# Mutating a nanobody against a Sphingomonas DUF6771 protein

The starting design was a nanobody (VHH) with all three CDR loops resting on a largely helical patch of its target, a DUF6771 family protein from Sphingomonas.

Target sequence: MAKRVNPDPALIDHAKDAISQSPCWARVGLTCGNERLREEALTTLAGAVVDRLTNPPPAIDPRQLQLF

Starting design: EVQLLESGGGLVQPGGSLRLSCAASGRSLSAYPMGWFRQAPGKGREFVATIFPLGRITYYGDSVKGRFTISRDNSKNTAYLQMNSLRAEDTAVYYCAALDWIDPDDPSNPYVDYWGQGTQVTVSS

Predicted starting complex, target first:
């Protein structure tokens, strides 16, 4: 029997990055009055999130951030 | 670094056909509307066509409707422009673009994140 899994904070961060790095048309299109553009935007953003969760970039070395 | 590389340009006779390709590298551009623009010598850049990420929404400039077809293959990170029934006035450098925003009511003034270097198309007898 499958149990509910709490959202992994690392996955949330990857999803946030996918949404924030998406082009403006997709983020604006979610609230647009044109139903075709809304559906295209929704599907595009959802796909970007799934792609980022499936193929995350390499982790950044925290020691490099300390050089600032 | 994101790069767009156009290919498929060349010299063709009036009435002929060409297919342009725009291969993207550096990141997936599957979330971007892709566009083609062209610039003839001494003229401003003209909107040719755009295709939205799922391939369901397309727009064409009036001068190319019915002759040109834009398409894309997101698995290859590539956009295409099929140009049929070519005319002398189609002679231009063709640029591929990945668009941050394009207004369907004013497609000649997009917000562009990435431009290609351009490929020459020459239509001459």

All structures and effects on binding were computed, and none was tested by experiment. Residues are numbered sequentially along each chain, not by an antibody scheme.

Target Trp25 lay at the center, surrounded by binder Pro33, Phe52, Pro53 and Trp101. In CDR1, Ala31 and Tyr32 leaned on target Pro23. CDR2 reached target Arg36, Leu37, Glu40, Thr43 and Thr44, while Asp100 in CDR3 formed backbone hydrogen bonds with target Cys24 and Trp25. Each design added binder mutations to the current lead, the best design up to that point.

## Leu54Glu

The predicted effect of Leu54Glu was favorable for binding. In CDR2, Leu54 had touched target Glu40 and Thr43 and bonded to Glu40 through its backbone. Glu54 kept no steady contact, perhaps because the two acids repelled each other.

Elsewhere, binder Tyr59 gained a hydrogen bond to target Asn34, and binder Trp101 reached target Gly29 and Cys32, while binder Tyr32, Pro53 and Arg56 lost contacts. The benefit may therefore have been indirect. This design became the current lead.

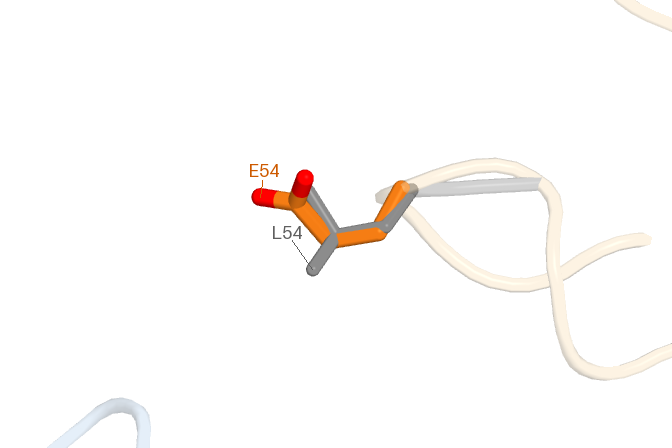
Leu54Glu, with the old binder overlaid on the new pose, the old side chain gray and the new orange; target residues, blue in close-ups, are too distant to appear. Each close-up shows one of several predicted models, with close polar atoms joined by dashes; the text goes by what most predictions agree on, which may be fewer bonds.

## Ala31Val/Glu54Thr/Asp100Asn/Tyr111Thr

Carrying Ala31Val/Glu54Thr/Asp100Asn/Tyr111Thr, the nanobody was predicted to bind more strongly than the current lead. The pose shifted. The larger Val31 kept alanine's contacts and also reached target Thr44. Thr54, small and hydroxyl-bearing, met target Glu40 and Thr43 and hydrogen-bonded to Glu40 through both side chain and backbone.

Asp100 had touched target Cys24 and paired with the Trp25 backbone. Asn100 paired with both backbones, bonded its side chain to the Cys24 backbone and touched target Pro23. Binder position 111 had no steady contact before or after, and the recent gains of binder Tyr59 and Trp101 disappeared. All four mutations were carried forward, though none could be credited alone.

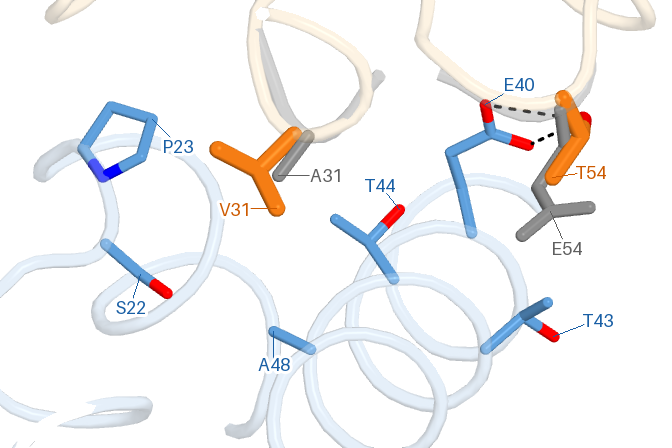
Ala31Val and Glu54Thr, with the old binder overlaid on the new pose, near target Pro23, Glu40, Thr43 and Thr44.

## Ile57Met

Ile57Met pointed to little or no change in predicted affinity. Like isoleucine, methionine lay against target Arg36, Leu37 and Glu40, suggesting that another nonpolar side chain of similar size could fill this CDR2 site. Binder Pro53 lost touch with target Glu40, and Ile57 stayed.

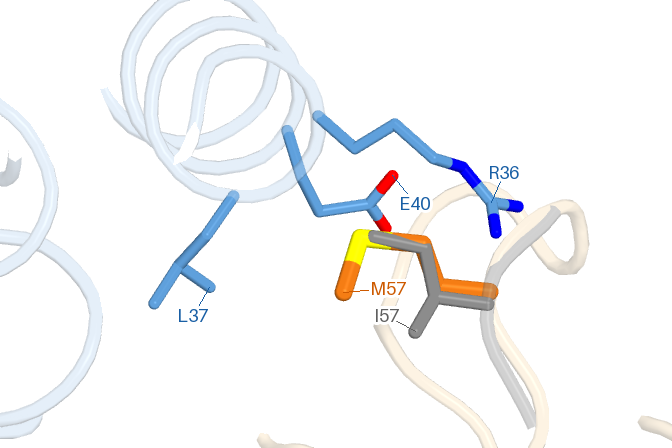
Ile57Met beside target Arg36, Leu37 and Glu40.

## Ile57His/Leu99Met/Asn100Val/Pro104Met

The computed effect of Ile57His/Leu99Met/Asn100Val/Pro104Met was strongly unfavorable for binding. The nanobody could not be placed reliably, so its new contacts were unknown. The mutations altered Ile57 and Pro104, both against target Leu37, and removed the Asn100 amide that bonded to target Cys24. Any of the four could have contributed, and none was kept.

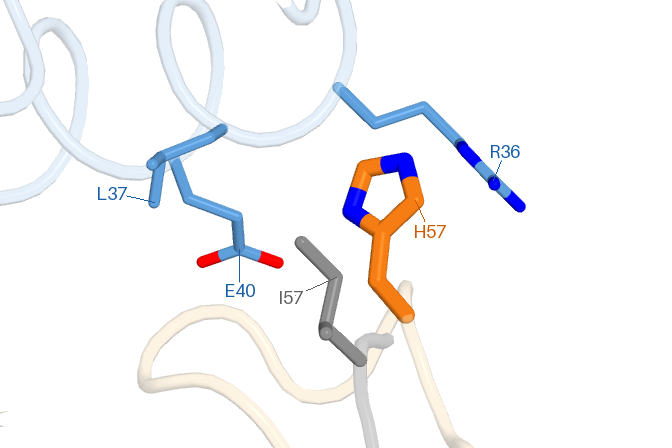
Ile57His with target Arg36, Leu37 and Glu40.

## Tyr32Leu/Pro53Arg/Asn100Thr/Trp101Val

With Tyr32Leu/Pro53Arg/Asn100Thr/Trp101Val, the nanobody was expected to bind far more weakly than the current lead. No trustworthy pose emerged. Binder Tyr32 had covered target Pro23, and binder Trp101 had covered target Cys24, Trp25 and Val28. Losing both aromatics, replacing compact Pro53 beside target Trp25, or losing the Asn100 amide were all plausible causes. The design was dropped.

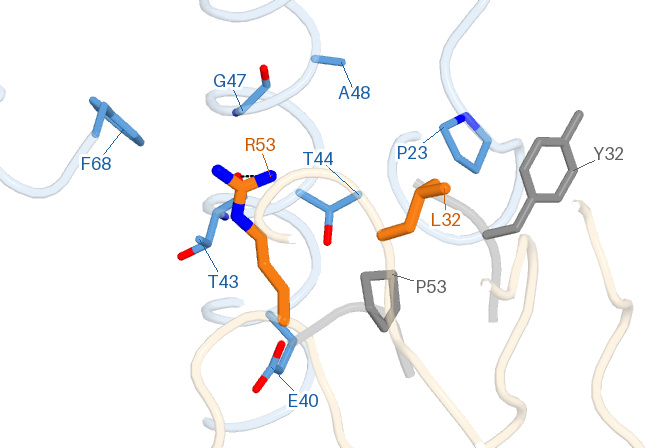
Pro53Arg and Tyr32Leu near target Pro23, Glu40, Thr43 and Thr44.

## Pro33Leu/Phe52Val/Thr54Ser/Leu99Lys

Pro33Leu/Phe52Val/Thr54Ser/Leu99Lys signaled a large loss of predicted affinity. The complex was too uncertain to interpret. Binder Pro33 and Phe52 had both flanked target Trp25, so the fit around that ring may have suffered, although the four mutations could not be separated. The current lead stood.

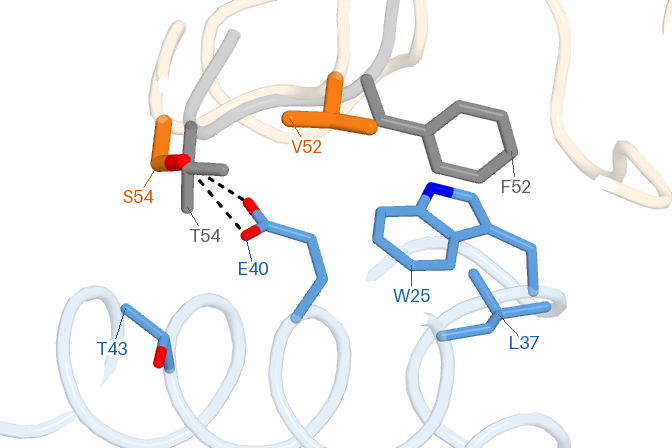
Thr54Ser and Phe52Val with target Trp25, Leu37, Glu40 and Thr43.

## Arg56Glu

The modeled effect of Arg56Glu was unfavorable for binding. This CDR2 residue's backbone hydrogen bond to target Arg36 survived, so the contacts did not explain the loss. A negative charge near target Glu40 may have been costly. Arg56 was retained.

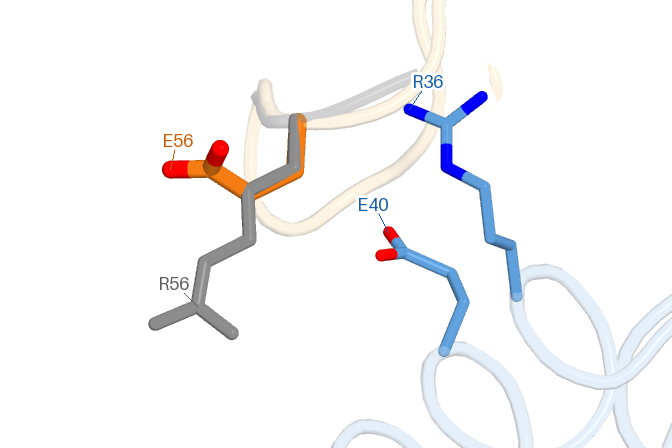
Arg56Glu near target Arg36 and Glu40.

## Arg56Lys

Carrying Arg56Lys, the nanobody was predicted to bind about as well as the current lead. The backbone bond to target Arg36 again persisted. Since lysine was tolerated and glutamate was not, charge probably mattered more than arginine's shape. The mutation was not adopted.

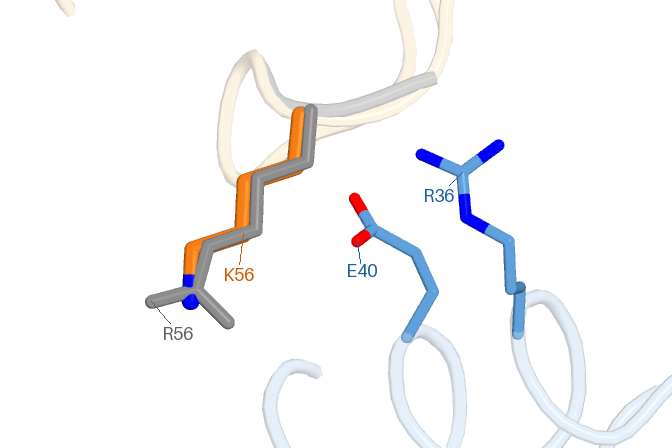
Arg56Lys near target Arg36 and Glu40.

## Leu99Arg

Leu99Arg pointed to a steep fall in computed affinity. Leu99 in CDR3 had only grazed target Pro23 and Trp25, and the mutant had no dependable pose. Leucine may have supported the loop in a way that a charged residue could not. It was kept.

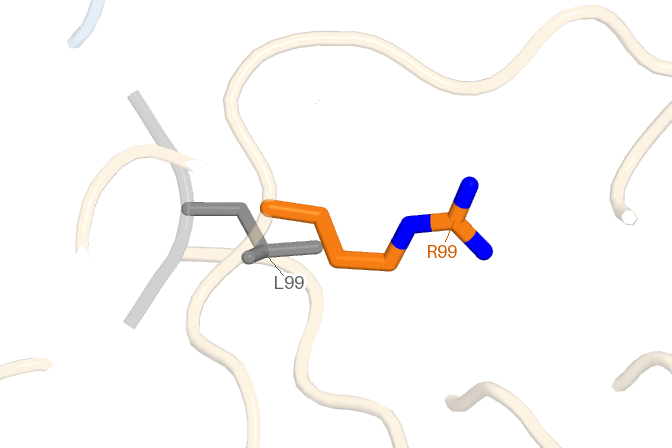
Leu99Arg, with no target residue near enough to draw.

## Ile102Gly

The predicted effect of Ile102Gly was highly unfavorable for binding. Ile102 had no steady target contact and the mutant's placement was uncertain, so contacts offered no explanation. Glycine frees the backbone and may have loosened CDR3 next to binder Asn100 and Trp101. The mutation was discarded.

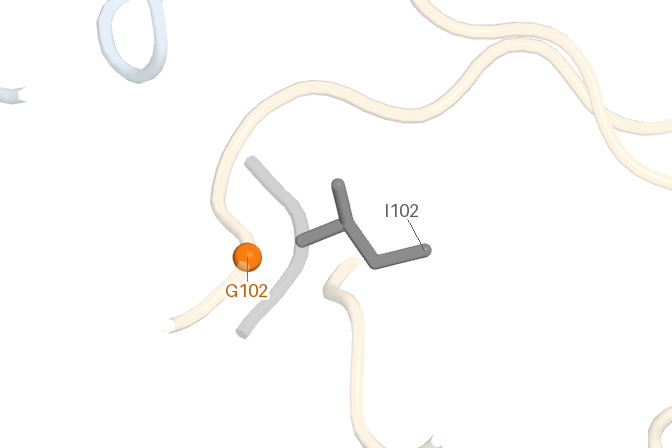
Ile102Gly, with no target residue near enough to draw.

## Arg27Tyr/Pro33Thr/Ile57Ala/Ile102Met

With Arg27Tyr/Pro33Thr/Ile57Ala/Ile102Met, the nanobody was modeled as a far weaker binder than the current lead. It found no reliable pose. Binder Arg27 and Ile102 had lacked steady contacts, whereas Pro33 had met target Trp25, and Ile57 had met target Arg36, Leu37 and Glu40. Lost packing was a possible cause, but no mutation was isolated, and none was kept.

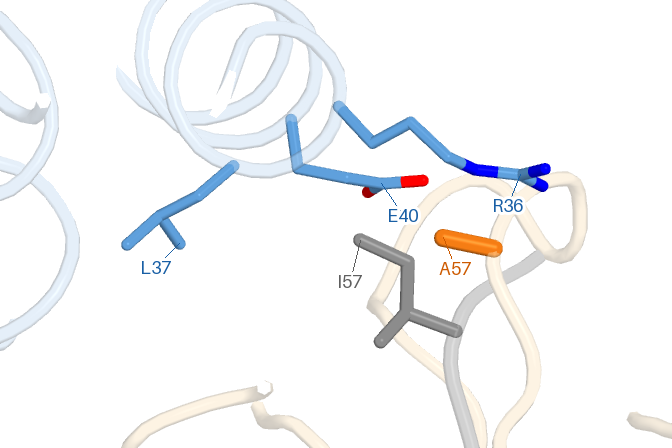
Ile57Ala with target Arg36, Leu37 and Glu40.

## Trp101Tyr

Trp101Tyr signaled a gain in predicted affinity. Tyrosine at this CDR3 position rested on target Cys24, Trp25 and Val28, just as tryptophan had. The unchanged contacts left the gain unexplained, though the smaller ring may have fitted this nonpolar patch more comfortably. This design became the current lead.

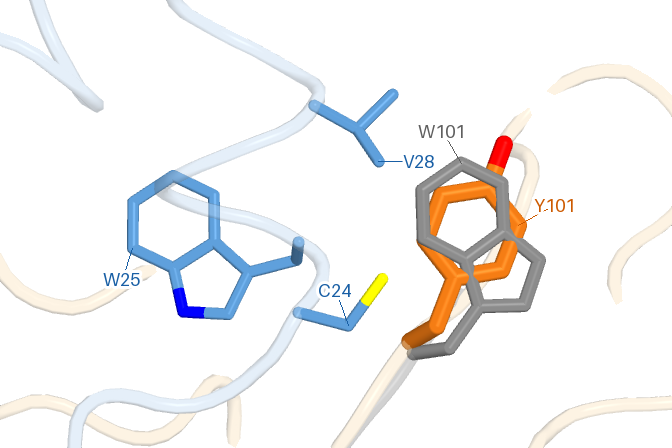
Trp101Tyr beside target Cys24, Trp25 and Val28.

## Phe52Val

On its own, Phe52Val had a strongly unfavorable predicted effect on binding. The phenyl ring in CDR2 had spanned target Trp25, Leu37 and Glu40, but valine reached only Trp25. Binder Val31 and Thr54 also lost their backbone hydrogen bonds, and new contacts from binder Arg56 and Ile102 did not compensate. The ring appeared to brace the surrounding interface, and Phe52 stayed.

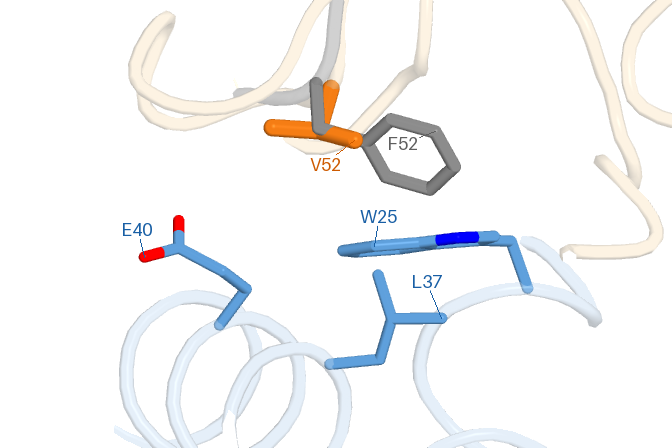
Phe52Val with target Trp25, Leu37 and Glu40.

## Asn100Leu

Carrying Asn100Leu, the nanobody was expected to bind more weakly than the current lead. Leucine preserved the contact with target Pro23 and the backbone pairing with Cys24 and Trp25. Its nonpolar side chain could not hydrogen-bond to the Cys24 backbone, which probably accounted for the loss. Asn100 was retained.

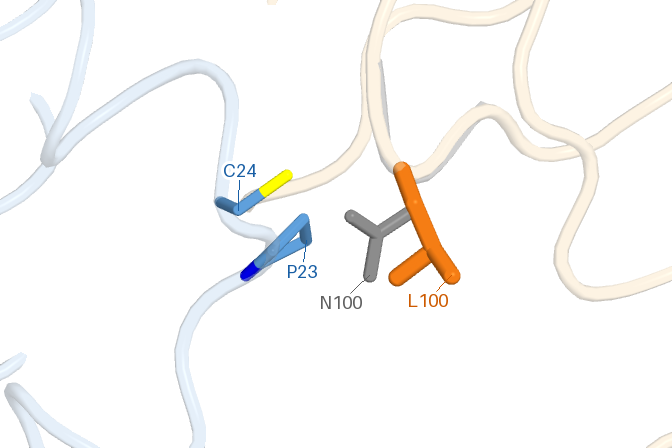
Asn100Leu beside target Pro23 and Cys24.

## Ile57Arg

Ile57Arg pointed to a large drop in modeled affinity. No credible pose was obtained. Isoleucine had lain against target Arg36, Leu37 and Glu40, where a long, positive side chain might have crowded the site or repelled Arg36. The design was set aside.

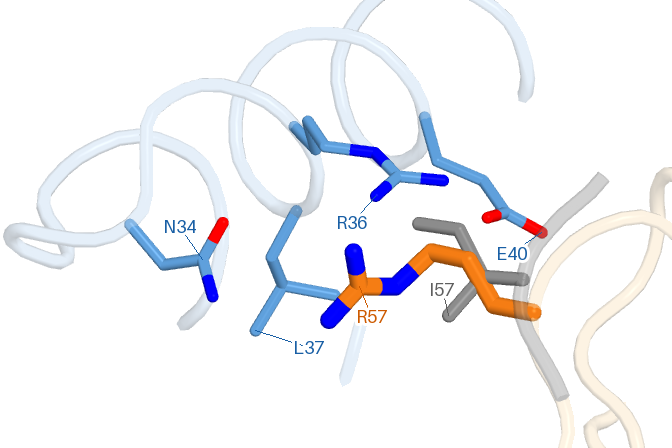
Ile57Arg with target Asn34, Arg36, Leu37 and Glu40.

## Ile57Val

The computed effect of Ile57Val was unfavorable for binding. One carbon smaller, valine still touched target Arg36 and Glu40 but missed Leu37, and binder Pro53 lost contact with target Glu40 and Thr44. Together with the tolerated methionine, this suggested a need for a nonpolar side chain long enough to reach Leu37. Ile57 remained.

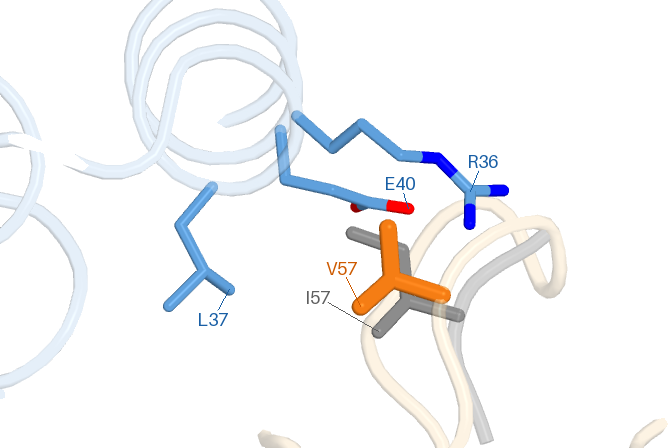
Ile57Val with target Arg36, Leu37 and Glu40.

## Arg56Glu alongside Tyr101

With Arg56Glu added to the Tyr101 design, the nanobody was predicted to bind more weakly than the current lead. The backbone bond to target Arg36 held, while binder Pro53 lost contact with target Thr44. The repeated loss was consistent with a charge effect, and the mutation was not kept.

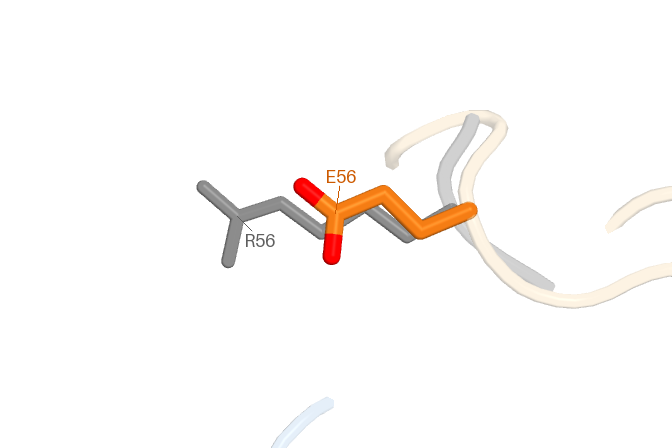
Arg56Glu, with no target residue near enough to draw.

## What this target wants from a binder

The best design overall carried Ala31Val/Leu54Thr/Asp100Asn/Trp101Tyr/Tyr111Thr relative to the start. It was predicted to bind far better than the starting design, with moderate confidence in its modeled interface.

Final design: EVQLLESGGGLVQPGGSLRLSCAASGRSLSVYPMGWFRQAPGKGREFVATIFPTGRITYYGDSVKGRFTISRDNSKNTAYLQMNSLRAEDTAVYYCAALNYIDPDDPSNPTVDYWGQGTQVTVSS

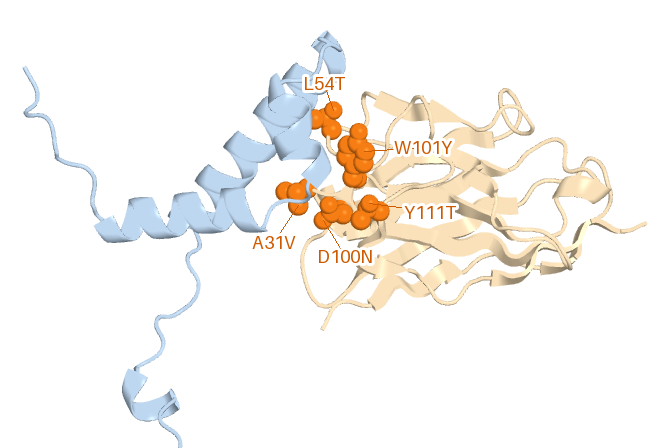
The final complex, with the target pale blue, the binder pale orange and side chains that differ from the start as orange spheres.

The predictions favored enclosing target Trp25 with binder Pro33, Phe52, Pro53 and an aromatic at 101, where tyrosine outperformed tryptophan. They favored a large ring at binder 52, isoleucine or methionine at 57 to reach target Leu37, and asparagine at 100 to bond with the target Cys24 backbone. Arginine or lysine suited binder 56. Binder Val31 and Thr54 engaged target Thr44 and Glu40, respectively, but were favored only as part of a group.

The predictions disfavored shrinking binder 52 or 57, placing arginine at 57 or 99, putting an acid at 56, and removing the amide at 100. They also argued against glycine at 102, a reminder that a loop residue may matter even without a steady contact with the target.